# Substitutions in a minibinder against a DUF1840 protein

The target is a DUF1840 domain-containing protein from Betaproteobacteria: MALVIFRSKAAADITMFAENARRIFEILGRPESPRGVITSEQVPDALQQLNAAVEEEKTQLNTGPAGTKNNEPSEPLQARGITFSQRAFPLIEMLRAAQKKGADVTWGT

The starting design is a minibinder of 89 residues: QSDIEVIESAIKLVDNDDYEKLTIIRKMKGLKDGGRDYIVQLMPYEEDSPVKFNLYIFAEEDYYDEEMFFFDNKEDLRKELLKVLKKLQ

The site on the target includes a strand carrying I14, T15 and F17, a loop region around P76, L77 and I82, and a helix. Along that helix, Q86 and R87 lead to the nonpolar F89 and P90, followed by the charged E93, R96 and K100.

All structures and binding effects here are computed, and only experiments could confirm them. Each step makes a substitution in the running best and compares the result with it.

## Step 1: M68R

Binder M68 lies in strand 4. The starting design cannot be placed reliably on the target, so its partners are unknown. With arginine, the design is predicted to bind worse. Its placement is still uncertain, leaving no contacts to explain the result, and the starting design remains the running best.

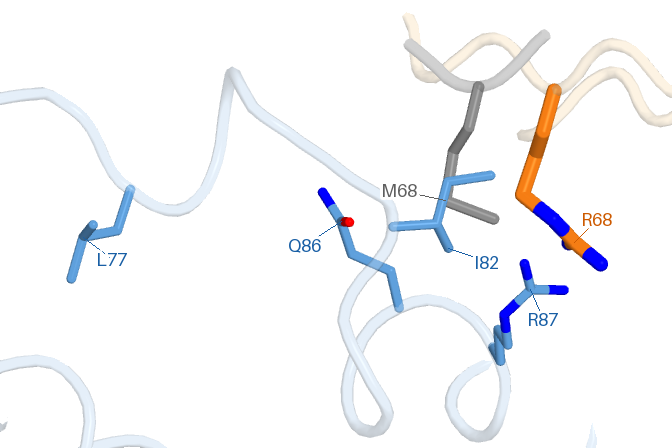
M68R near target L77, I82, Q86 and R87, with the old side chain in gray, the new one in orange and target residues in blue. In every panel, a dashed line is a polar contact in that particular model; some don't hold up in repeat predictions, and the text doesn't count them.

## Step 2: I25N

Binder I25, in strand 1, likewise has no partners that can be assigned. Replacing it with asparagine is predicted to improve binding greatly, and I25N is carried forward. The binder now takes a defined position, with N25 hydrogen bonding to target T15. An amide can pair with a threonine hydroxyl as isoleucine cannot, which may help to fix the binder against the target strand.

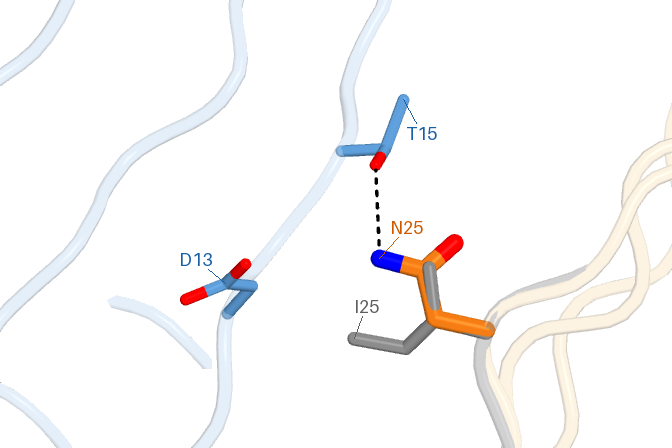
I25N with target D13 and T15, the old binder superimposed on the new pose.

## Step 3: Q41S

In strand 2, binder Q41 rests against target I14 and T15 and hydrogen bonds to the T15 backbone. Computed binding goes down with serine, so glutamine stays. S41 makes no lasting contact with the target. Although also polar, serine is probably too short to span the gap.

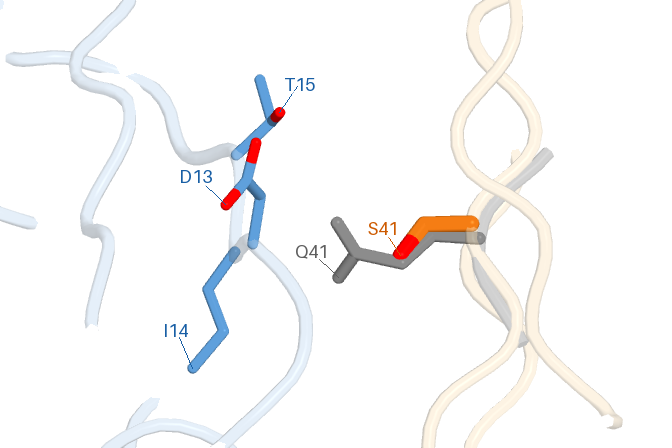
Q41S with target D13, I14 and T15.

## Step 4: M68L

In the running best, binder M68 lies against target L77, I82 and Q86 and shares a backbone hydrogen bond with L77. Leucine is predicted to impair binding and is set aside. L68 keeps the hydrogen bond and the contacts with I82 and Q86, but loses the packing against L77. The longer, unbranched methionine seems to fit this surface more fully.

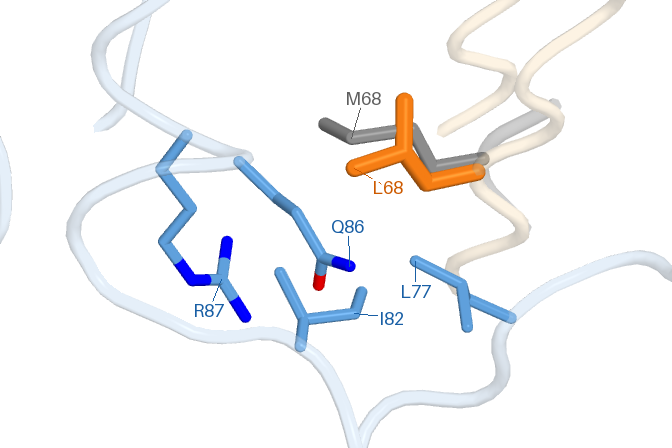
M68L with target L77, I82, Q86 and R87.

## Step 5: F71L

Binder F71, further along strand 4, only grazes target P73. Leucine leaves predicted binding about the same and is not adopted. L71 brushes target S74 instead. Elsewhere, binder I39 meets target L3, while binder Q41 loses its packing against target T15 and binder E47 its hydrogen bond to target E93. The ring at this peripheral position appears to contribute little.

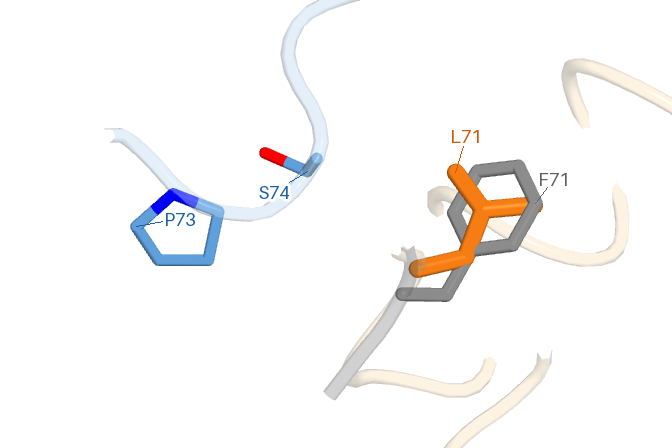
F71L with target P73 and S74.

## Step 6: E47R

The binder loop residue E47 leans against target K100 and forms a salt bridge with it, while its backbone hydrogen bonds to target E93. The arginine variant is predicted to bind far worse, and E47 is retained.

R47 forms a salt bridge with target E93 but presses against the positively charged target R96. More distant contacts also disappear: binder Q41 with target I14, binder Y56 with target R87, and binder E67 with target P76. Reversing the charge beside these basic residues probably introduces repulsion and shifts the whole binder.

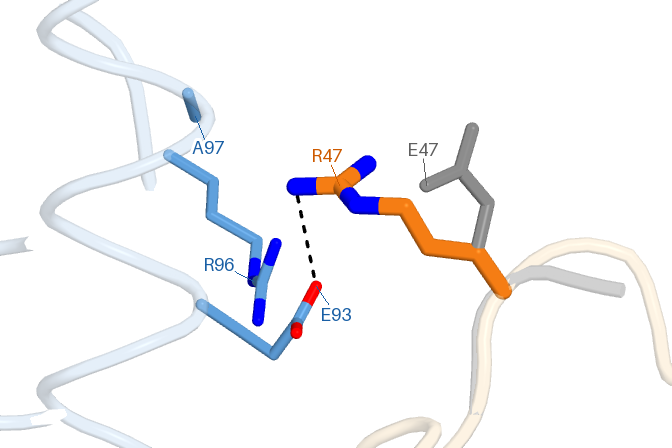
E47R with target E93, R96 and A97, the old binder superimposed on the new pose.

## Step 7: Y45F

Binder Y45, in strand 2, makes only glancing contact with target E93. When phenylalanine removes its hydroxyl, computed binding goes up sharply, and Y45F joins I25N in the running best.

F45 settles against target F89, P90 and E93, plausibly because the ring can now cover a largely nonpolar patch without burying a polar group. The adjoining binder loop changes partners too. E46 gains a salt bridge to target K100, D48 one to target R96, and S49 a hydrogen bond to target E93. Binder E47 gives up its bonds to target E93 and K100, and binder Q41 its packing against target T15.

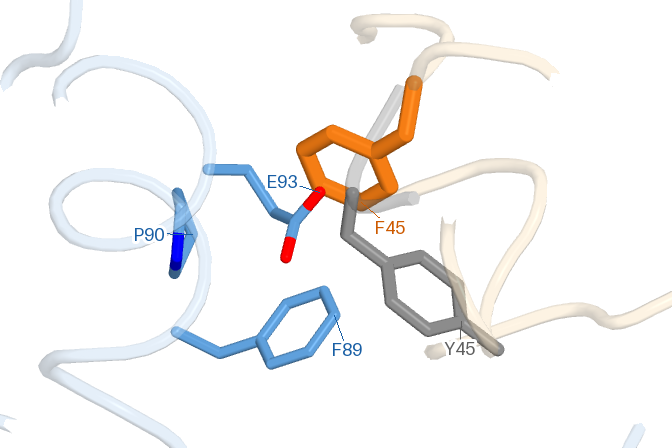
Y45F with target F89, P90 and E93.

## Step 8: E46R

Binder E46 now pairs with target K100 from its place in the loop. Arginine here is predicted to impair binding, so the glutamate stays. R46 forms a salt bridge with target E93 but sits close to target R96. Binder D48 loses its bridges to target R96 and K100, and binder S49 its bond to E93, although binder E66 gains contact with target A79. As at position 47, a positive charge seems to unsettle a loop that faces basic residues.

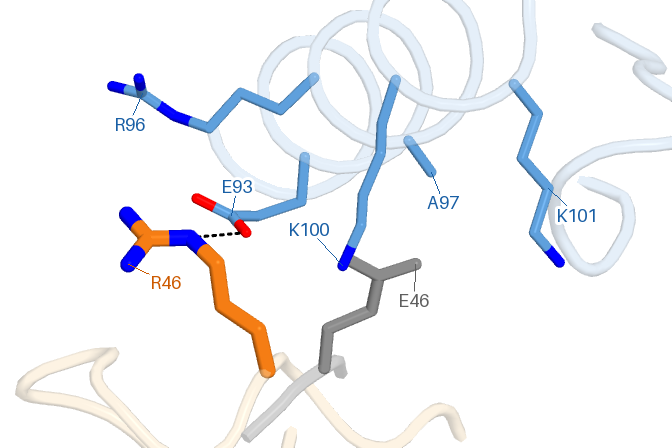
E46R with target E93, R96 and K100.

## Step 9: T23S

Binder T23 sits in a loop, just within reach of target A12. Computed binding is essentially unchanged with serine, and the running best stands. S23 touches A12 just as lightly, and binder E66 picks up target A79. The threonine methyl group apparently does little at this edge.

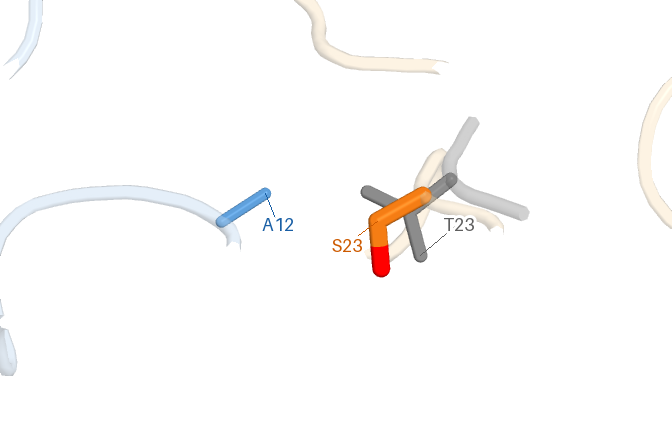
T23S with target A12.

## Step 10: E66Y

In strand 4, binder E66 contacts target I82 and forms a salt bridge with target R87. With tyrosine, computed binding goes down steeply, and the substitution is dropped. Y66 lies against both residues, and binder Y63 also meets R87, but the salt bridge is gone. Binder S49 loses its bond to target E93, and binder F70 its contact with target L77. Aromatic packing seems a poor replacement for a negative charge beside this arginine.

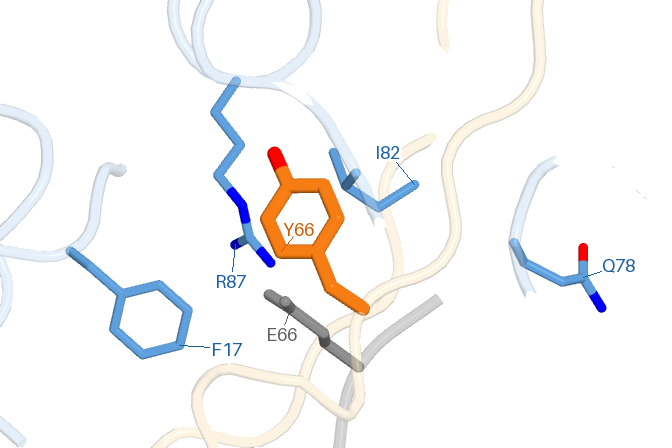
E66Y with target F17, Q78, I82 and R87.

## Step 11: V51A

The binder loop residue V51 rests on target F89. Trimming it to alanine is predicted to impair binding severely, so valine is kept. A51 has no persistent target contact. Binder F45 also loses target P90, and the salt bridges from binder E46 to target K100 and from binder D48 to target R96 break. New bonds from binder N25 to target D13 and from binder E47 to target K100 do not compensate. Valine probably braces the loop against the helix.

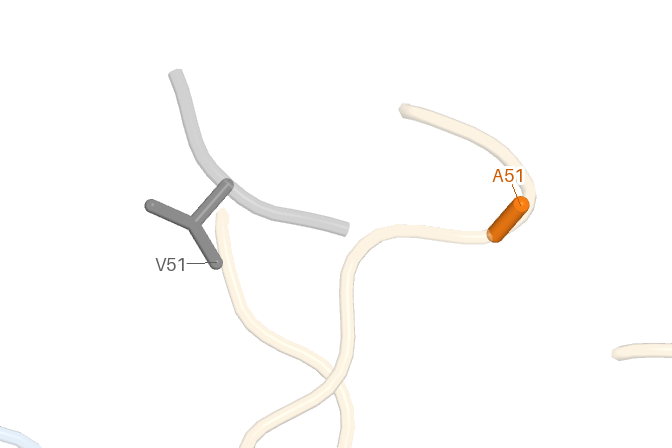
V51A, with the old binder superimposed on the new pose and no target residue close enough to draw.

## Step 12: D48E

Binder D48, in the same loop, forms salt bridges with target R96 and K100. The longer glutamate is predicted to bind about equally well and is not carried forward. E48 bridges to K100 alone. This suggests that keeping a negative charge here matters more than the exact pairing.

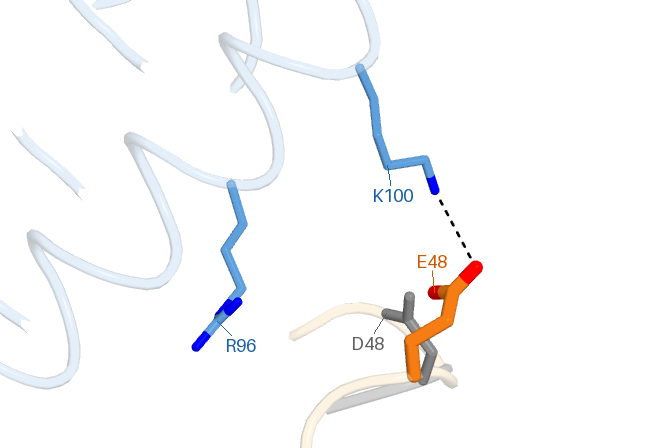
D48E with target R96 and K100.

## Step 13: A59S

Binder A59 lies in a loop, in marginal contact with target F17. Serine makes no appreciable difference to predicted binding, and alanine remains. S59 is just as marginal, while binder E66 gains contact with target A79. The added hydroxyl appears to find no partner on the target.

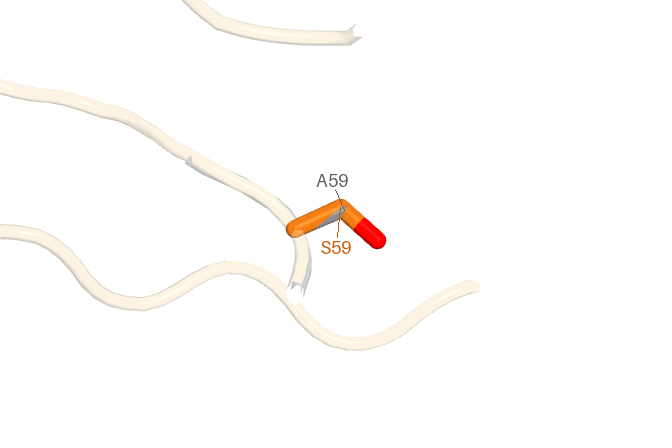
A59S, with no target residue near enough to be shown.

## Step 14: P50Y

The binder loop residue P50 sits against target F89. Computed binding holds about level with tyrosine, leaving the running best as it is. Y50 also lies against F89 and adds no other partner. Either ring seems able to supply the nonpolar contact.

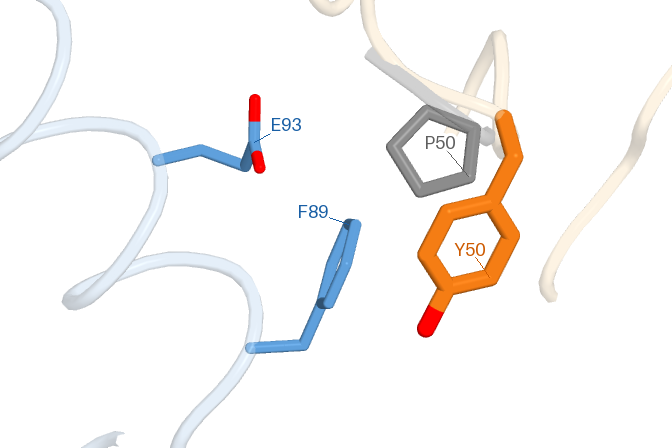
P50Y with target F89 and E93.

## Step 15: P44A

Binder P44, in strand 2, has no stable contact with the target. The alanine variant is predicted to bind better and becomes the running best. A44 makes no stable contact either, but binder N25 gains a hydrogen bond to the backbone of target D13, and binder Y64 and E66 meet target A79.

Proline restricts the backbone and lacks the amide hydrogen used in strand pairing, so alanine may let the strand settle. The new contacts alone do not explain the gain, since some also appear in variants that do not improve.

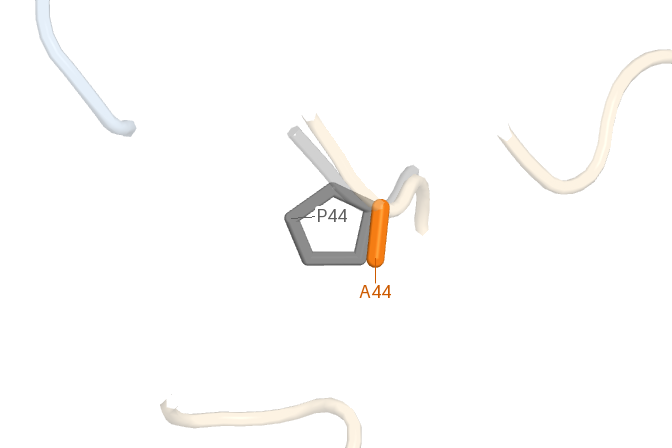
P44A, with no target residue close enough to draw.

## Step 16: F69D

In strand 4, binder F69 lies against target P76. Aspartate leaves computed binding roughly unchanged and is not kept. D69 has no steady partner, binder Y64 and E66 leave target A79, and binder M68 loses its backbone bond to target L77. The contacts do not explain this tolerance, unless these interactions contribute little.

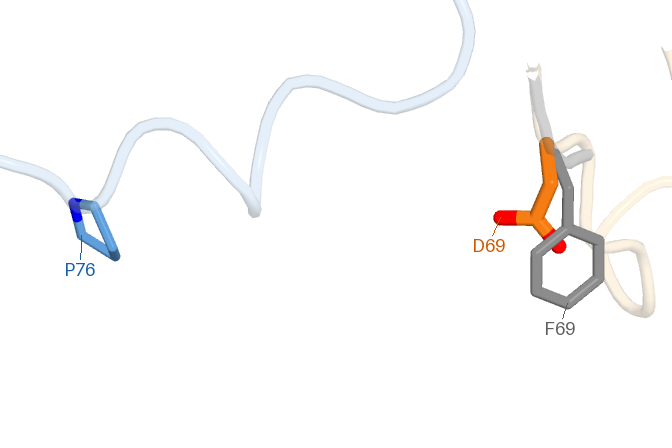
F69D with target P76.

## Step 17: Y63W

The binder loop residue Y63 contacts target M1 and F17 and hydrogen bonds to target N20. With tryptophan, predicted binding is much the same, so tyrosine stays. W63 keeps M1 and F17 but loses the hydrogen bond, and binder Y64 loses target A79. An aromatic surface may be enough here without the hydroxyl.

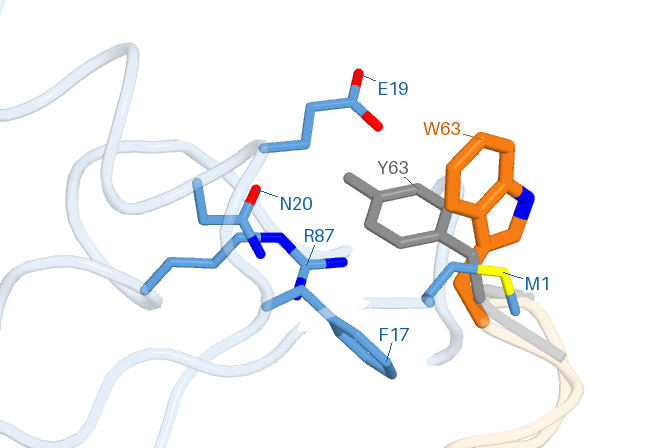
Y63W with target M1, F17, E19, N20 and R87.

## The resulting design

The overall best carries I25N, P44A and Y45F: QSDIEVIESAIKLVDNDDYEKLTINRKMKGLKDGGRDYIVQLMAFEEDSPVKFNLYIFAEEDYYDEEMFFFDNKEDLRKELLKVLKKLQ

It is predicted to bind far better than the starting design, and its interface is modelled with confidence.

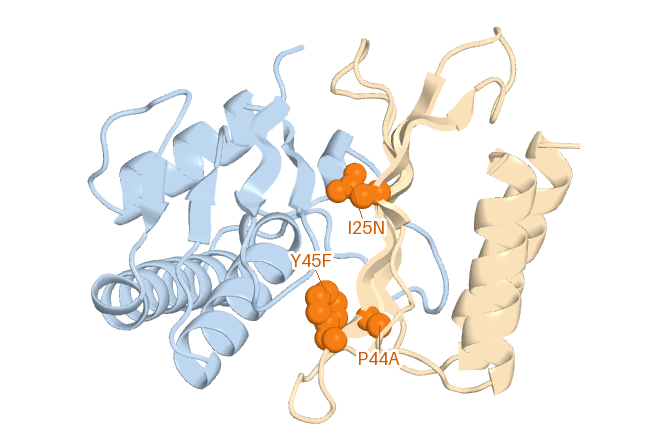
The whole final complex, with the target in pale blue, the binder in pale orange and the side chains changed by I25N, P44A and Y45F as orange spheres.

## What this target wants from a binder

Along the target strand, the predictions favor polar side chains that reach their hydrogen-bond partners: binder N25 for target D13 and T15, and binder Q41 for the T15 backbone. Around target F89 and P90 they favor nonpolar bulk, supplied by binder F45 and V51, with alanine preferred to proline at binder position 44. Binder M68 suits the surface formed by target L77, I82 and Q86.

The predictions also favor acidic residues opposite the target's basic ones: binder E66 at target R87, and the binder loop from E46 to D48 near target R96 and K100. Binder positions 23, 50, 59, 63, 69 and 71 tolerate the substitutions tried, as does position 48 when it stays acidic.

The choices to avoid in the binder, by these predictions, are arginine at 46 or 47, a hydroxyl on the ring at 45, shorter side chains at 41 or 51, tyrosine in place of the acid at 66, and leucine or arginine at 68.